The binder covers a largely helical surface of an HK97 gp10 family phage protein, where hydrophobic side chains lie among charged ones beside an exposed strand. The starting design, an 82-residue minibinder, meets this surface with its helices and a short strand.

Target sequence: MKFYTGGLDFMEDLMQRYQVTDEKALSAIETGAKMLADDVRKLPKPRSKMTGSGYTHLLDTVTTRRTKGEIEVGWGKYYGPMVENGTVRADAVPHVMPTFQKNKQKYYQAIDKELWK

Starting binder sequence: MESEEELKKMSMEELKKLANKLYNKIESSPKGSPEQKEAIENAIKVLEVIIIKKAEAAMKKGKGGFKIPLTIWVNIILLLRQ

All structures and effects on binding are computed from a model of the interface, and none is measured. Each candidate carries substitutions in the binder and is compared with its parent, the best design up to that point.

## Candidate 1

Tyr23→Phe in helix 2 accompanies Asn75→Leu in helix 4. The tyrosine touches target Phe10 and Leu14 and hydrogen-bonds to Arg17, while the asparagine touches target Met11. Given both substitutions, the candidate is expected to bind about as well as the parent, which is retained. Leu75 adds target Leu8 and Phe10, perhaps offsetting the hydrogen bond that Phe23 cannot make.

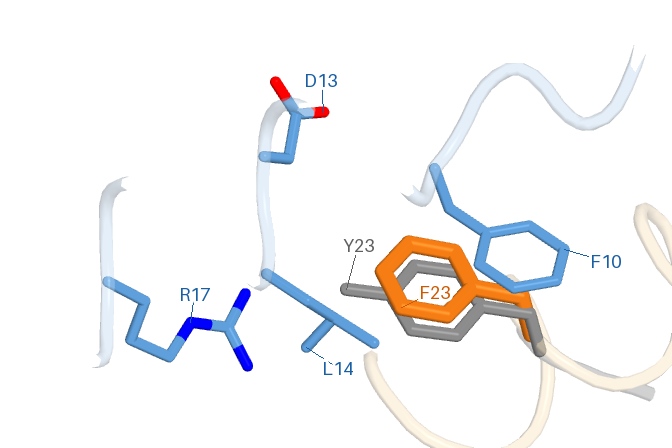
Tyr23→Phe, with the old side chain gray, the new one orange, and target Phe10, Leu14 and Arg17 blue. Each close-up shows one of several predicted models, with close polar atoms joined by dashes; the text goes by what most predictions agree on, which may be fewer bonds.

## Candidate 2

Thr71→Lys replaces a helix 4 residue that touches target Phe3 and Ile29 and hydrogen-bonds to the Tyr4 backbone. In the model, binding appears no better or worse, and the parent stays. The lysine reaches target Met11 and Met15 and forms a salt bridge with Glu12, apparently an even trade.

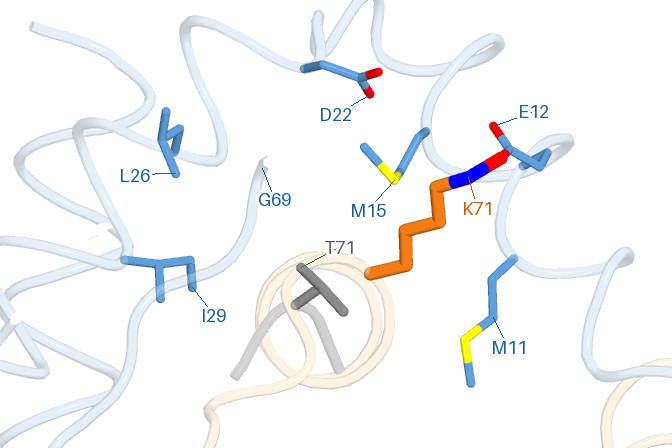
Thr71→Lys with target Met11, Glu12, Met15 and Ile29.

## Candidate 3

Pro69→Asp alters a strand residue with no steady target contact. The predicted interaction benefits, and this candidate becomes the parent. Asp69 lies against the like-charged target Glu70, and binder Thr71 loses its bond to target Tyr4, so the contacts do not explain the gain. Removing proline may relax the strand.

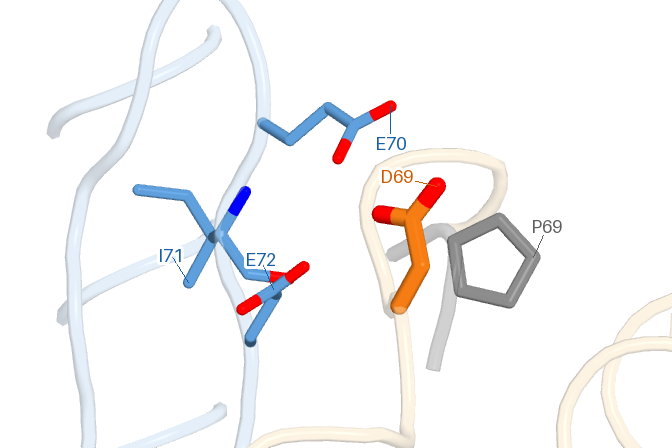
Pro69→Asp with target Glu70, Ile71 and Glu72.

## Candidate 4

Thr71→Ile replaces a threonine that now touches target Phe3 and hydrogen-bonds to the backbone of target Ile71. The substitution is expected to weaken the complex and is dropped. The isoleucine meets target Met11 and Met15, as lysine did, but offers no polar partner, which may explain the difference.

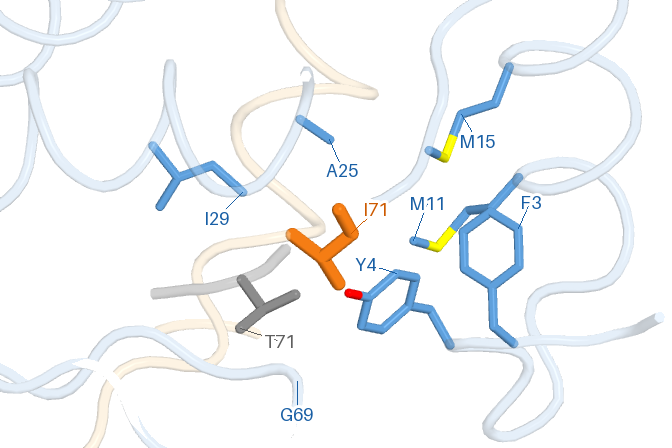
Thr71→Ile with target Phe3, Met11 and Met15.

## Candidate 5

Ile77→Gln in helix 4 accompanies Gln82→Arg at the C-terminus. The isoleucine rests against target Tyr108, Ile111, Asp112 and Leu115, and Gln82 hydrogen-bonds to target Arg17. Given this pair, binding is expected to fall short of the parent's. Gln77 loses target Tyr108 and Ile111, while Arg82 brings positive charge near target Arg17. Either could be responsible, and neither is kept.

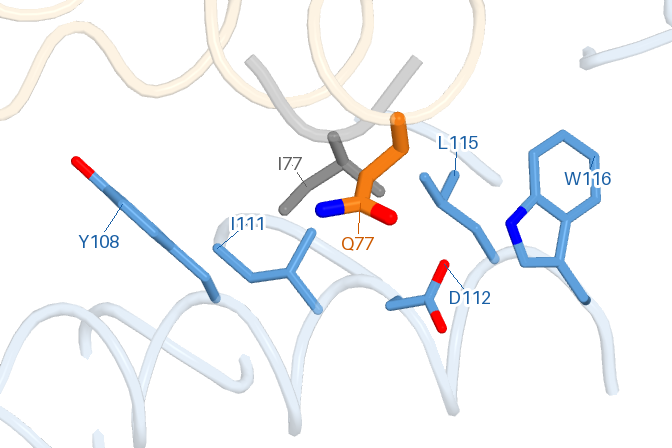
Ile77→Gln with target Tyr108, Ile111, Asp112 and Leu115.

## Candidate 6

Ile51→Arg changes a helix 3 residue lying against target Phe100. In the model, it leaves the binder far worse at binding and is discarded. Arginine still touches that ring, but binder Lys16 and Ala19 lose contacts with target Gly6, Leu8 and Phe10. A long, charged side chain probably fits this hydrophobic site poorly and disturbs packing farther away.

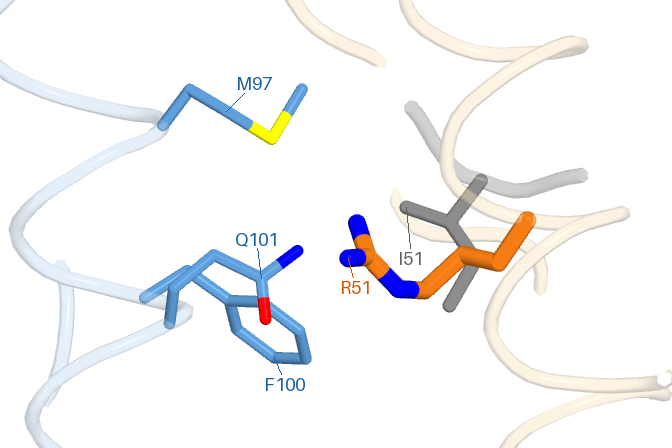
Ile51→Arg with target Met97, Phe100 and Gln101.

## Candidate 7

Glu48→Asp and Lys60→Gln both fall in helix 3. The glutamate lies along target Lys104 and Tyr108, forming a salt bridge and a hydrogen bond respectively, while Lys60 grazes target Asn85. The predicted interaction suffers, so the parent stays. Asp48 keeps both polar bonds but loses the packing, and Gln60 remains peripheral. The shorter acid is the likelier cause, although it is not tested alone.

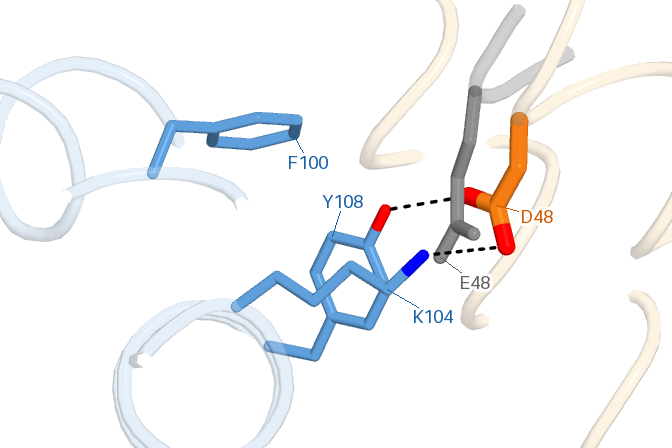
Glu48→Asp with target Phe100, Lys104 and Tyr108.

## Candidate 8

Glu48→Met replaces the same partner of target Lys104 and Tyr108. It is expected to weaken the complex and is not kept. Methionine touches target Phe100 and Lys104 but makes neither polar bond. Together with the aspartate result, this suggests that the site favors both the reach and the charge of glutamate.

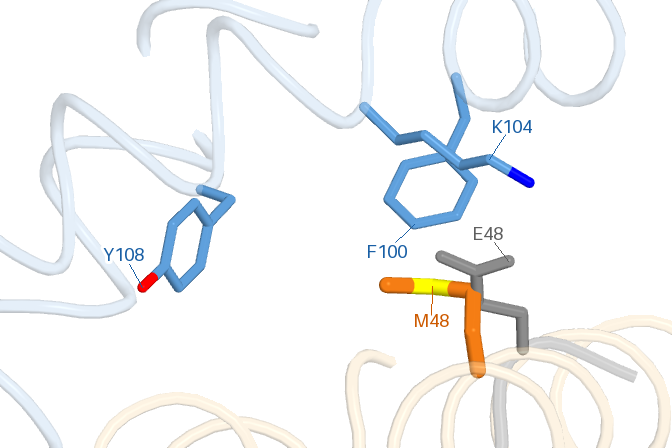
Glu48→Met with target Phe100, Lys104 and Tyr108.

## Candidate 9

Ile76→Trp enlarges a helix 4 residue touching target Tyr108. Given this substitution, the candidate is expected to bind less well than the parent, which remains. Tryptophan keeps that contact, but binder Ala19, Leu70 and Trp73 lose target Phe10, Val73 and Gly32, respectively. The added bulk may push the helix out of place.

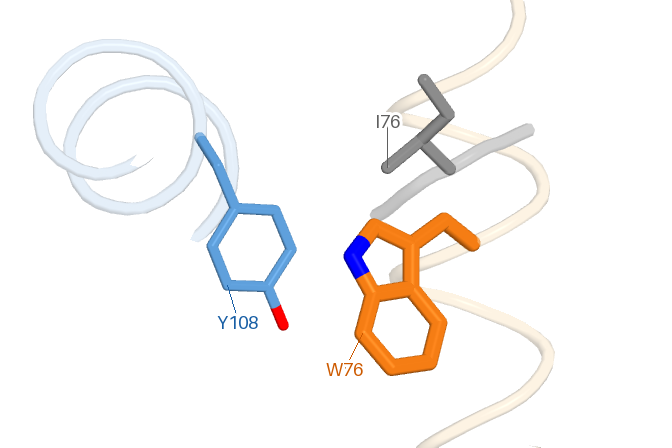
Ile76→Trp with target Tyr108.

## Candidate 10

Trp73→Met replaces a helix 4 residue lodged among target Gly32, Ala33, Leu36, Phe100, Tyr107, Tyr108 and Ile111. In the model, binding appears better, and the substitution is carried forward. Methionine contacts target Ile29, Phe100, Tyr108 and Ile111. The binder shifts, and its backbone hydrogen bond with target Val73 passes from Ile68 to Phe66. A smaller, flexible side chain may let helix and strand settle more favorably.

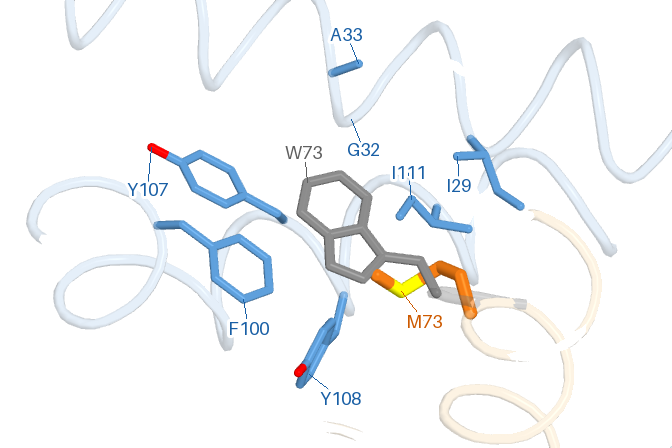
Trp73→Met with target Ile29, Phe100, Tyr108 and Ile111.

## Candidate 11

Gly65→Tyr in a loop accompanies Leu70→Arg in helix 4. The glycine backbone hydrogen-bonds to target Glu72, while the leucine touches target Leu26, Ile29, Gly69 and Glu70. The predicted interaction is essentially unaffected, and neither is kept. Tyr65 meets target Arg65, Glu72 and Gly74. Arg70 forms a salt bridge with target Asp22 but leaves Ile29, so gains and losses may cancel.

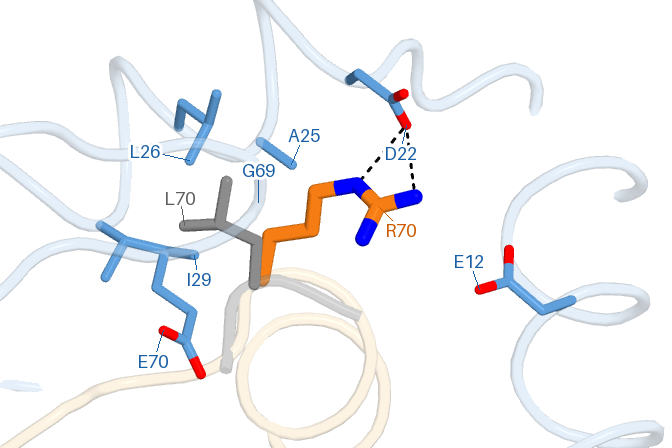
Leu70→Arg with target Asp22, Ala25, Leu26 and Ile29.

## Candidate 12

Ile68→Leu in the strand is combined with Leu70→Glu. The old residues make backbone hydrogen bonds with target Ile71 and Gly69, respectively. The pair is expected to strengthen the complex and enters the parent. Both bonds persist, and Leu68 gains target Ile29 and Ala33, while binder Glu70 sits near the like-charged target Asp22. The leucine's hydrophobic packing is a plausible reason, but neither substitution is isolated.

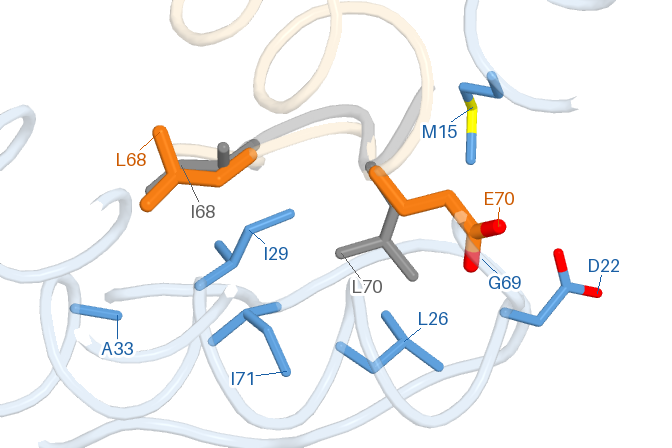
Ile68→Leu and Leu70→Glu with target Asp22, Ile29, Ala33 and Gly69.

## Candidate 13

Asn20→Asp in helix 2 accompanies Gly64→His in a loop. The asparagine touches target Phe10, and the glycine only brushes target Glu72 and Pro81. Given these substitutions, binding is expected to match that of the parent, which stays. Asp20 adds a hydrogen bond to the target Gly6 backbone, perhaps too exposed to matter, and His64 remains marginal.

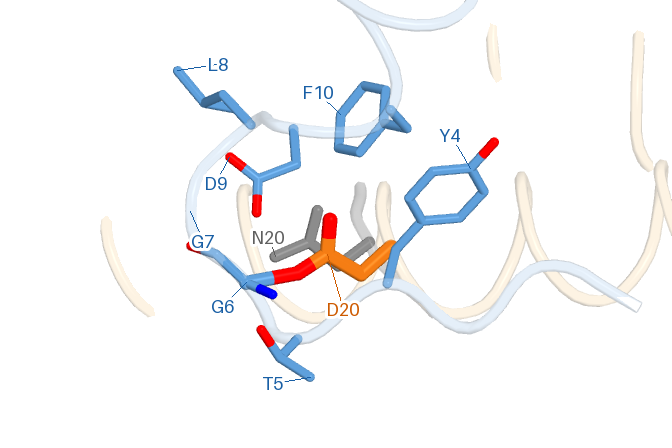
Asn20→Asp with target Gly6 and Phe10.

## Candidate 14

Lys54→Arg and Met59→Lys alter helix 3. Lys54 scarcely reaches target Glu70, whereas Met59 lies against target Trp75, Pro81, Glu84 and Met97. In the model, the binder appears neither better nor worse, and the parent stands. Arg54 forms a salt bridge with target Glu70, possibly compensating for the packing that Lys59 gives up.

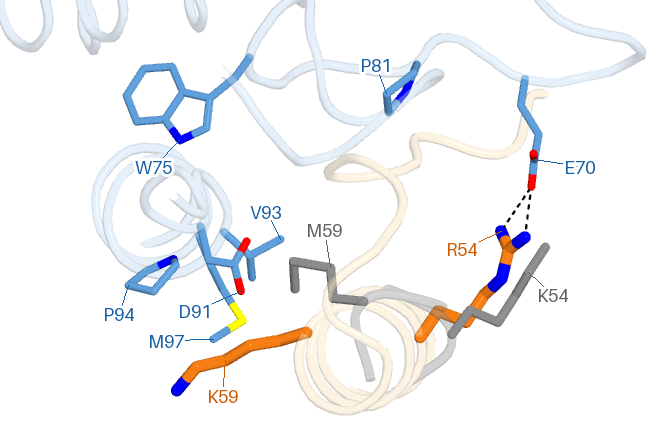
Lys54→Arg and Met59→Lys with target Glu70, Trp75, Pro81 and Met97.

## Candidate 15

Tyr23→Phe is now paired with Gly64→His. The tyrosine touches target Phe10, and the glycine skims target Glu72 and Pro81. The predicted interaction is about the same, so neither is adopted. Phe23 keeps that contact and adds target Tyr4, while His64 again makes little contact. The tyrosine hydroxyl seems dispensable.

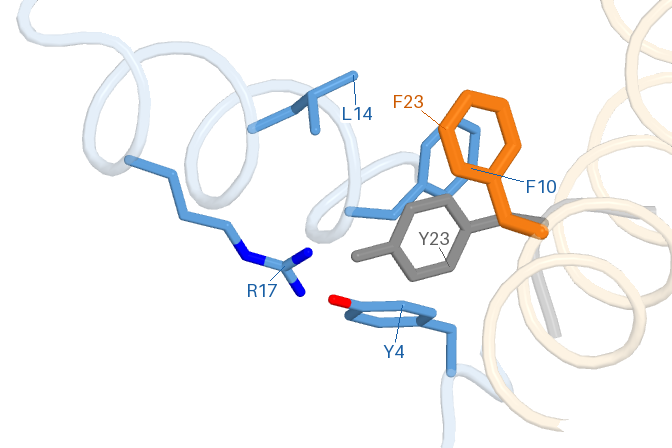
Tyr23→Phe with target Tyr4 and Phe10.

## Candidate 16

Ile52→Leu changes a helix 3 residue touching target Met97. It is expected to leave the complex about as strong and is not retained. Leucine contacts target Gln101 instead, suggesting that this position tolerates either branching pattern.

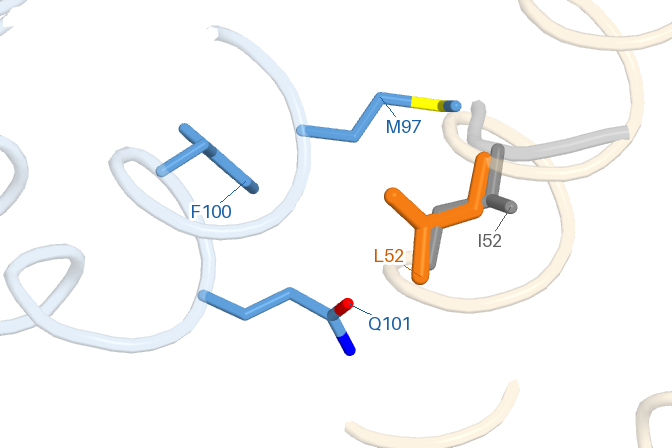
Ile52→Leu with target Met97, Phe100 and Gln101.

## Final design and target preferences

Candidate 12 is the best design overall, carrying Ile68→Leu, Pro69→Asp, Leu70→Glu and Trp73→Met. It is predicted to bind far better than the starting design, and its interface is modelled with confidence.

Final binder sequence: MESEEELKKMSMEELKKLANKLYNKIESSPKGSPEQKEAIENAIKVLEVIIIKKAEAAMKKGKGGFKLDETIMVNIILLLRQ

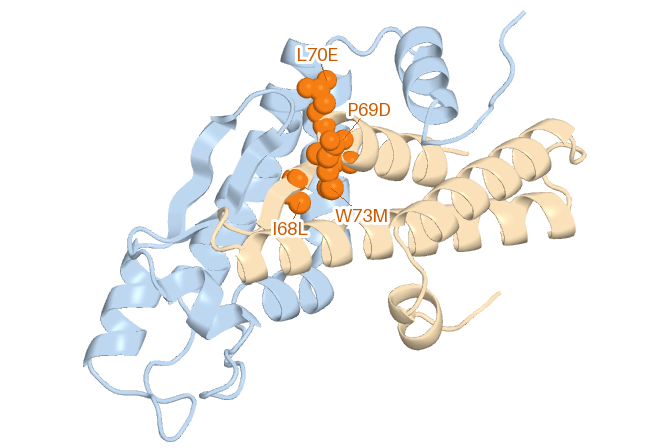
The final complex, with the target pale blue, the binder pale orange, and side chains that differ from the start as orange spheres.

The predictions favor a binder whose strand pairs with the target's through the backbones of Phe66 and Leu68, with those hydrophobic side chains tucked against the target helices. Aspartate is preferred to proline at position 69. Helix 4 supplies a hydrophobic face through Met73, Val74, Ile76, Ile77 and Leu78, with methionine preferred to tryptophan at 73. In helix 3, the models favor isoleucine over arginine at 51, and glutamate at 48 to engage target Lys104 and Tyr108.

Binder positions 20, 23, 52, 54, 59, 64 and 65 appear tolerant of the substitutions tried, although most are tested only in pairs. Extra salt bridges bring no evident predicted gain in these candidates. The predictions argue most strongly against arginine at 51, and also against tryptophan at 76, isoleucine at 71 and methionine at 48. Paired substitutions suggest, less certainly, avoiding a shorter acid at 48, a polar residue at 77 and positive charge at 82.